# Designing a minibinder against hemerythrin

The target is hemerythrin from the Telluria group.

Target sequence: MHTLLWSSAMELGHAGMDESHRLLFESLGRLARLADREFTPAWGALVQRLEADFREEEALMERLAHPGLRAHREQHASMLAPLHRATGALLRGDPAPARQALAQLPHWFVLHIVSMDLALAEAAANPLPPALRTASGPLHTYN

Starting binder sequence: SRAERIDKLIEALKELFESPEDESEEERKASLKDALKFVDKETDESNKEADAKLRAALKKLLAQ

Structure prediction before any mutation:
């Protein structure tokens, strides 16, 4: 059973994302300790929260015209797909796929934070002027 | 600092992948290969240092 806890060392300097990430890691730890009876509704709430948080990140990227939006959406979808499948198994009475996915989520979130959210937090702190964000042409230096 | 933030995040990543887990070795290796593919493909110019450090750490973990 994994024991990684949120710490301020994981902060990116963007208040919204840092709060979202902290609450996520706290939820993962709580779910890992729940008995099967309480697990099903808590799992559903976790998945709904992830979907909402991912939508918020994508909306931020849209406002910024961030060149990584497509790749960011694809990774969000890749993370959600196994969670949705696990929800199906859980509703049929099998919690094992969901508990297995729960064990993997901290790995994927740290990777996601370092590889994508760090760059997004920096872009949010230093956005392009509004006119450049609405242009139809390329909005980043080399993509 | 940014460099300190990157180092701390990579240390957290190493702990996650090096700890004993219930996940199969096959799932772990698949996750590591996907992470390498992602870092190689979706490089942000402002994250070159992070990408280089991530790639090195992931390659070490995959070789275990």
């Amino acid at each position: 059973m994994h024991t990684l806890l949120w710490s301020s060392a994981m902060e990116l300097g963007h208040a919204g994302m840092d709060e979202s990430h902290r609450l996520l890691f706290e939820s993962l730890g709580r779910l890992a300790r729940l008995a099967d009876r309480e697990f099903t509704p808590a799992w559903g709430a976790l998945v709904q929260r992830l979907e909402a948080d991912f939508r918020e990140e994508e909306a931020l990227m849209e406002r910024l015209a961030h060149p990584g939006l497509r790749a960011h959406r694809e990774q969000h979808a890749s993370m959600l797909a196994p969670l949705h499948r696990a929800t199906g198994a859980l509703l049929r009475g099998d919690p094992a796929p969901a508990r297995q996915a729960l064990a993997q989520l901290p790995h994927w979130f740290v990777l996601h934070i370092v590889s994508m959210d760090l760059a997004l937090a920096e872009a949010a702190a230093n956005p392009l002027p509004p006119a450049l964000r609405t242009a139809s042409g390329p909005l980043h230096t080399y993509n | 600092s940014r460099a300190e933030r990157i180092d701390k995040l990579i240390e957290a990543l190493k702990e996650l992948f090096e700890s004993p887990e219930d996940e199969s070795e096959e799932e772990r290796k698949a996750s590591l290969k996907d992470a390498l593919k992602f870092v190689d493909k979706e490089t942000d110019e402002s994250n070159k240092e992070a990408d280089a450090k991530l790639r090195a750490a992931l390659k070490k973990l995959l070789a275990q």

All structures and binding outcomes here are computed predictions, and none has been tested by experiment.

## 1. What do L9F and F38L do together?

Binder Leu9, in helix 1, rests against target Met10, Ile113 and Val114, while Phe38, in helix 2, meets target Gln75, Ser115 and Met116. The variant is a poorer predicted binder, so the starting design remains the parent, the best design so far.

The binder shifts: Phe9 adds target Leu12, but Leu38 keeps only Gln75. Losing the ring at 38 may be the cost, though the two effects cannot be separated.

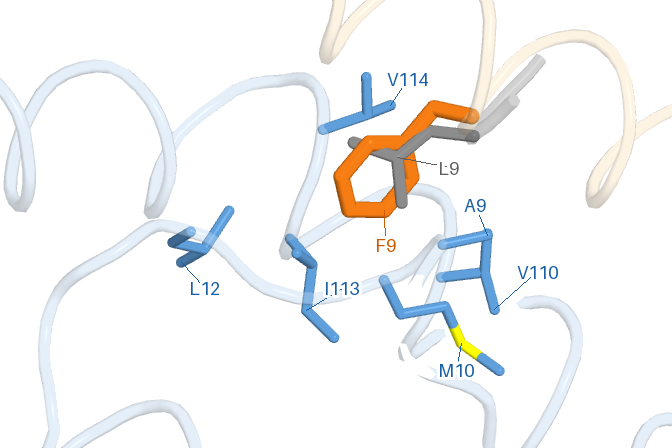
L9F, with the old side chain gray, the new one orange, and target residues including Met10, Leu12 and Val114 blue. Throughout, dashed lines are the polar contacts of just the one model drawn; a bond that most other predictions lack is treated as absent in the text.

## 2. How do R5K and E42Y fare?

Arg5, in binder helix 1, lies against target Leu12, and Glu42, in helix 2, has no lasting target contact. Predicted affinity is higher, and this variant becomes the parent.

Lys5 hydrogen-bonds to the backbone of target Leu12 and touches Leu118, while Tyr42 covers target Glu74 and Gln75. Binder Asp51 also gains a hydrogen bond to target Ser115. Either the lysine's anchoring or the tyrosine's added surface could account for the gain.

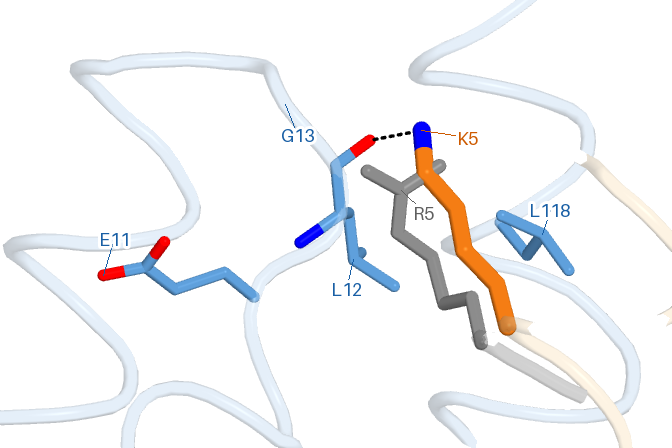
R5K beside target Glu11, Leu12 and Leu118.

## 3. What follows from K5Y, L9I and F38M?

Binder Lys5 holds the backbone of target Leu12, Leu9 sits in the target's Met10 patch, and Phe38 now contacts target Gln75, Met79, Trp108 and Leu111. The variant is predicted to bind far more weakly and is dropped.

The binder cannot be placed reliably, so there are no new contacts to interpret. Altering three interface positions at once may remove too much support.

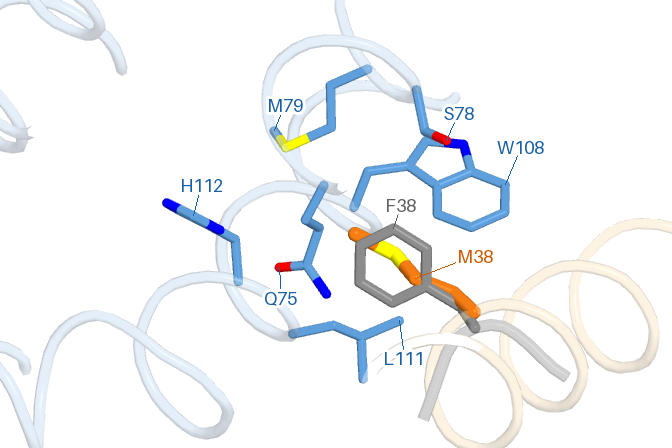
F38M among target Gln75, Met79, Trp108 and Leu111.

## 4. What happens with K8E and S19E?

Binder Lys8, in helix 1, leans on target Ala9, and loop residue Ser19 grazes target His2. Predicted affinity is about the same, and the parent stays.

Glu8 only brushes Ala9, and Glu19 remains marginal. Binder Lys5 moves its hydrogen bonding to the backbone of target Ala9 and Glu11. Both mutated sites seem peripheral enough to accept a negative charge.

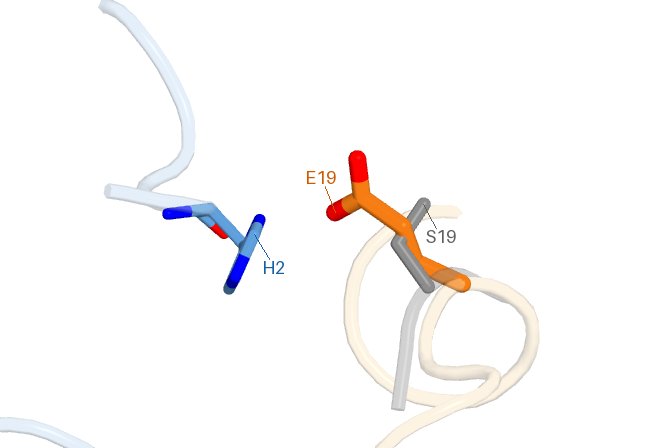
S19E near target His2.

## 5. What is the effect of R2K and S46F?

Arg2, in binder helix 1, forms a salt bridge with target Glu122, and loop residue Ser46 skims target His66 and Ala119. This is a poorer predicted binder, and it is set aside.

Lys2 still touches Glu122 but loses the salt bridge, perhaps because lysine is shorter and lacks arginine's broad charged group. Phe46 finds no stable partner for its ring, so either mutation could contribute.

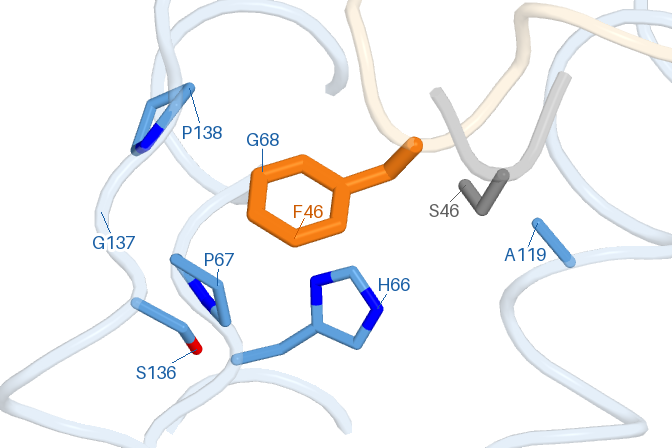
S46F near target His66, Pro67 and Ala119.

## 6. Where do L13V, Y42N and S46M lead?

Binder Leu13, in helix 1, contacts target Val110 and Leu111. Tyr42 lies over target Glu74 and Gln75, and Ser46 sits at the rim. Predicted binding is essentially unchanged, so the parent is kept.

Val13 retains only Val110, and Asn42 makes just glancing contacts. Meanwhile Met46 settles against target His66, and binder Asn47 hydrogen-bonds to the backbone of target Val114. Gains and losses plausibly cancel.

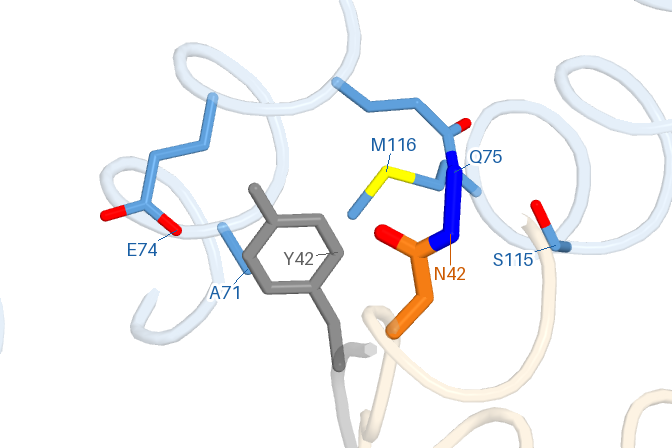
Y42N with target Glu74, Gln75 and Met116.

## 7. How does the design respond to K5R and L9I?

Binder Lys5 bonds to the backbone of target Leu12, and Leu9 touches target Met10, Ile113 and Val114. Predicted affinity is lower, and neither mutation is kept.

Arg5 bonds to the backbone of target Glu11 instead, Ile9 loses Ile113, and binder Leu16 loses target Val110. Isoleucine branches close to the backbone and may fill this hydrophobic patch less well, although Arg5 could share the blame.

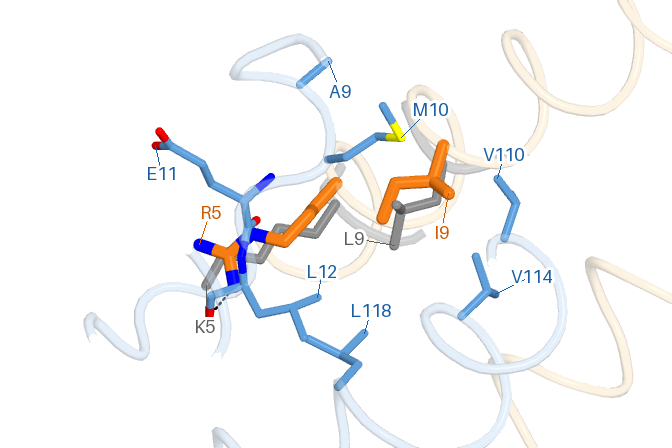
L9I and K5R facing target Met10, Glu11, Leu12 and Val114.

## 8. What comes of E15L and F38Y?

Binder Glu15, in helix 1, lightly touches target His2 and Leu4, while Phe38 nestles among target Gln75, Met79, Trp108 and Leu111. The variant is predicted to bind more weakly, so the parent stands.

Tyr38 hydrogen-bonds to Gln75 but loses Met79, and Leu15 has no regular partner. The new bond may not repay the cost of taking a hydroxyl out of water, though the effect of Leu15 is unresolved.

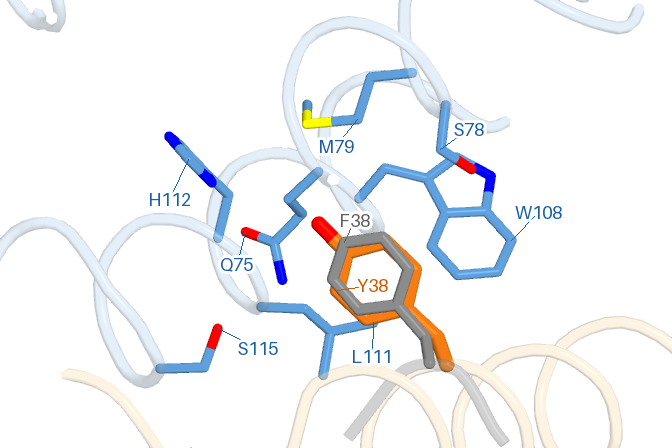
F38Y amid target Gln75, Met79 and Trp108.

## 9. What about L36I and S46N?

Binder Leu36, in helix 2, makes no consistent target contact, and Ser46 just reaches target His66 and Ala119. Predicted affinity is much the same, and the parent is retained.

Ile36 stays off the interface, Asn46 rests on His66, and binder Lys8 loses target Ala9. These changes at the rim appear to matter little.

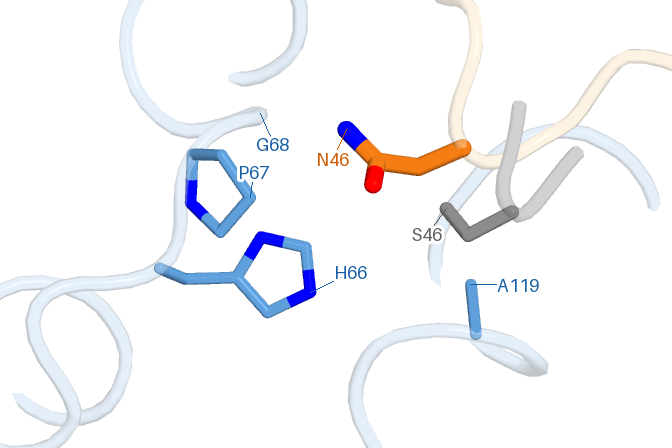
S46N beside target His66 and Ala119.

## 10. How do L9F, E45P and Q64E play out?

Binder Leu9 occupies the patch formed by target Met10, Ile113 and Val114. Loop residue Glu45 and terminal Gln64 have no stable target partners. The variant is a better predicted binder and becomes the parent.

Phe9 keeps the leucine's contacts and adds target Leu12 and Val110, suggesting a fuller hydrophobic fit. Pro45 and Glu64 do not engage the target, but proline may stiffen the loop, where binder Asp44 now meets target Gly68. In hindsight, F38L looks the likelier problem in variant 1.

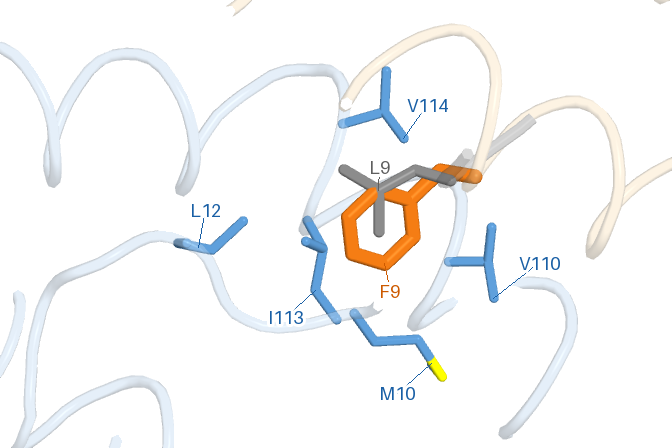
L9F against target Met10, Leu12, Val110, Ile113 and Val114.

## 11. What results from S24T and F38L?

Binder Ser24 lies in a loop without firm target contact, while Phe38 spans target Gln75, Met79, Trp108 and Leu111. Predicted affinity is lower, and the variant is discarded.

Leu38 loses Gln75 and Met79, and Thr24 remains unengaged. Binder Glu23 and Ser31 gain hydrogen bonds to target Gln104, apparently without compensating. As in variant 1, leucine seems too small to replace the ring.

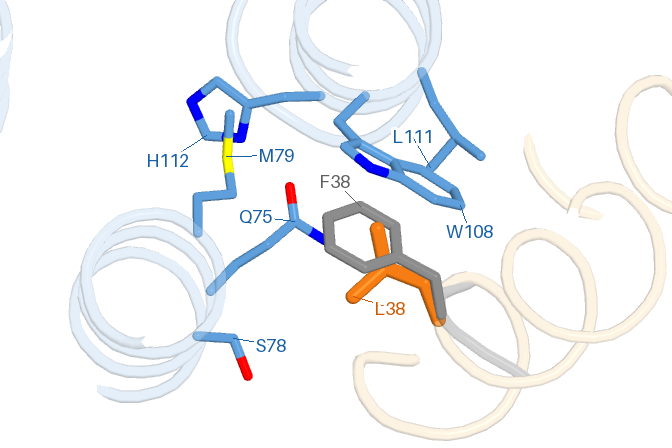
F38L with target Gln75, Met79, Trp108 and Leu111.

## 12. What do D22Q and D51K bring?

Binder Asp22, in a loop, has no persistent target partner, and Asp51, in helix 3, hydrogen-bonds to target Ser115. The variant is predicted to bind more tightly and takes over as parent.

Neither new side chain holds the target, so direct contacts do not explain the result. Elsewhere, binder Phe38, Tyr42 and Thr43 gain contacts with target His112, Met116 and Ser115, respectively. A subtle resettling or the reduced negative charge may help.

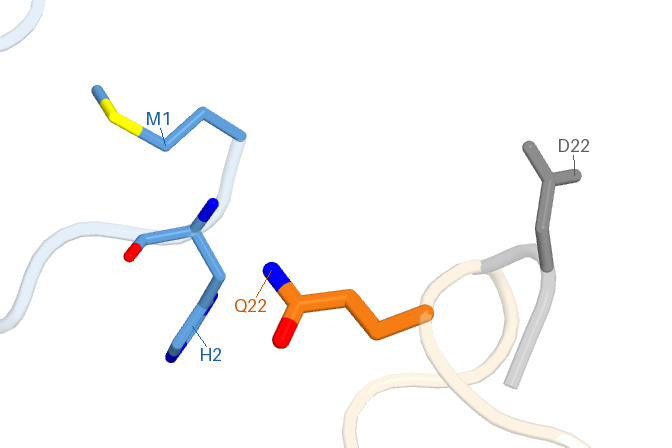
D22Q near target Met1 and His2.

## 13. How does a variant with F9I, T43G and P45E compare?

Binder Phe9 covers target Met10, Leu12, Val110, Ile113 and Val114. In the binder's loop, Thr43 hydrogen-bonds to target Ser115 and Pro45 grazes target Thr141. This is a far poorer predicted binder, and the parent stays.

Ile9 keeps only Val114, Gly43 loses Ser115, and Glu45 finds no partner. An underfilled patch and a more flexible loop probably both contribute.

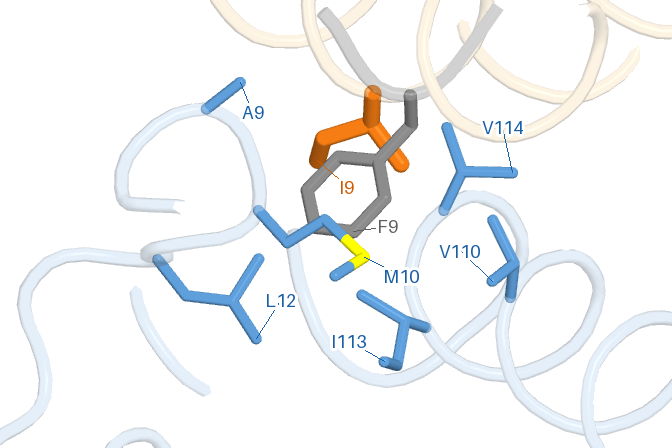
F9I facing target Met10, Leu12, Ile113 and Val114.

## 14. What happens when K5E, A12Y and Y42L are combined?

Binder Lys5 bonds to the backbone of target Leu12, binder Ala12 in helix 1 touches target Leu4, and Tyr42 meets target Gln75 and Met116. Predicted affinity is much lower, so none is carried forward.

Glu5 keeps target Leu118 but loses the hydrogen bond, which a carboxylate cannot donate. Tyr12 adds target Met10, and Leu42 trades Gln75 for target Ser115. The lost bond is a plausible cause, as is crowding by the bulky Tyr12.

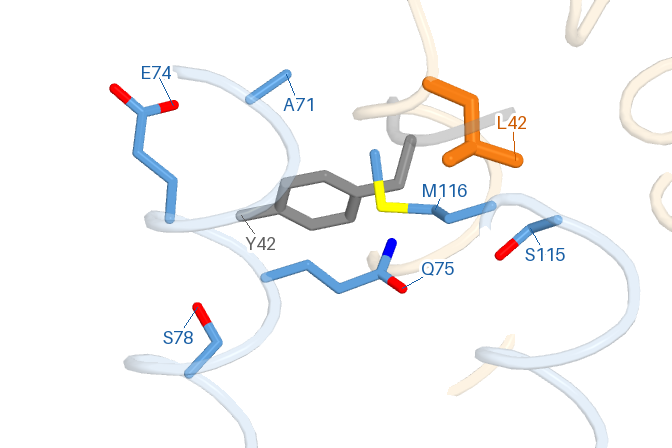
Y42L among target Gln75, Ser115 and Met116.

## 15. How do Q22D and S46N turn out?

Binder Gln22 has no sustained target contact, and Ser46 only brushes target Ala119. The variant is predicted to bind more weakly and is not adopted.

Neither new residue engages the target, and binder Tyr42 loses target Met116. The contacts explain little, but since S46N is tolerated in variant 9, the restored negative charge at 22 is the likelier cause.

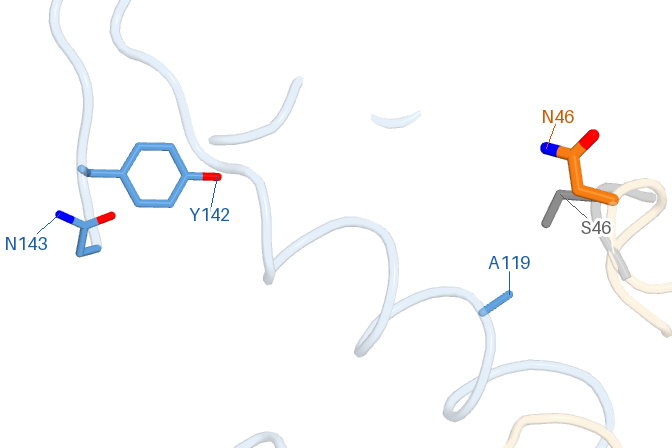
S46N near target Ala119, Tyr142 and Asn143.

## 16. What do A12V and E23M do?

Binder Ala12 touches target Leu4, and loop residue Glu23 has no regular target partner. The variant is a better predicted binder, and both mutations are kept.

Val12 bridges target Leu4 and Val110, Met23 lies against target His107, and binder Lys41 gains a salt bridge with target Glu74. Both mutations plausibly extend the nonpolar interface, though neither is tested alone.

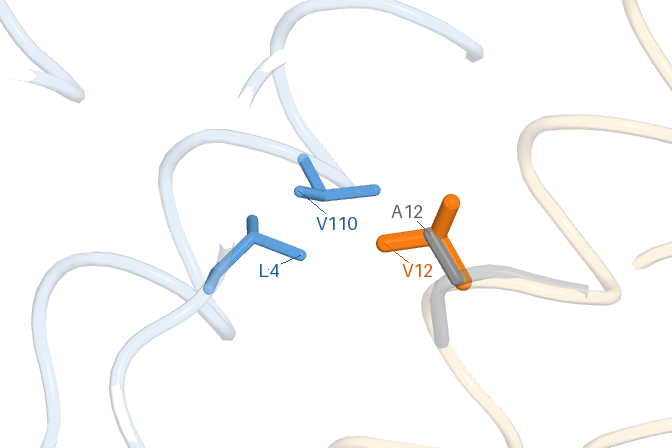
A12V with target Leu4 and Val110.

## Which design is best overall?

Variant 16 is the best, and a far better predicted binder than the start, with a confidently modelled interface. It carries R5K, L9F, A12V, D22Q, E23M, E42Y, E45P, D51K and Q64E.

Final binder sequence: SRAEKIDKFIEVLKELFESPEQMSEEERKASLKDALKFVDKYTDPSNKEAKAKLRAALKKLLAE

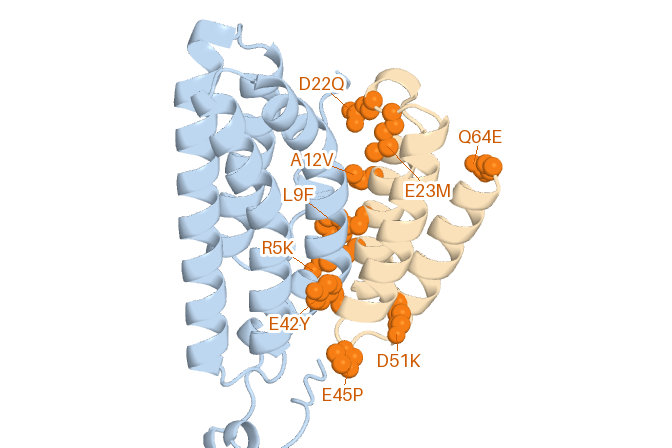
The final complex, with the target pale blue, the binder pale orange and side chains that differ from the start as orange spheres.

## What does this target want from a binder?

The predictions favor a hydrophobic face on binder helix 1. Phe9 fills the patch around target Met10 and Val114, while Val12, Leu13 and Leu16 cover target Leu4, Val110 and Leu111. Polar anchors lie alongside, with Lys5 bonding to the target backbone and Arg2 pairing with target Glu122.

On helix 2, they favor phenylalanine at 38, against target Gln75, Trp108 and Leu111. Binder Tyr42 adds contact with target Glu74 and Met116 but seems more replaceable. In the loops, the best design has neutral Gln22, Met23 on target His107, and Thr43 on target Ser115.

The predictions disfavor variants with isoleucine at 9, glutamate at 5, glycine at 43, or leucine, methionine or tyrosine at 38. Because the mutations always come in groups, each single-position preference remains an inference.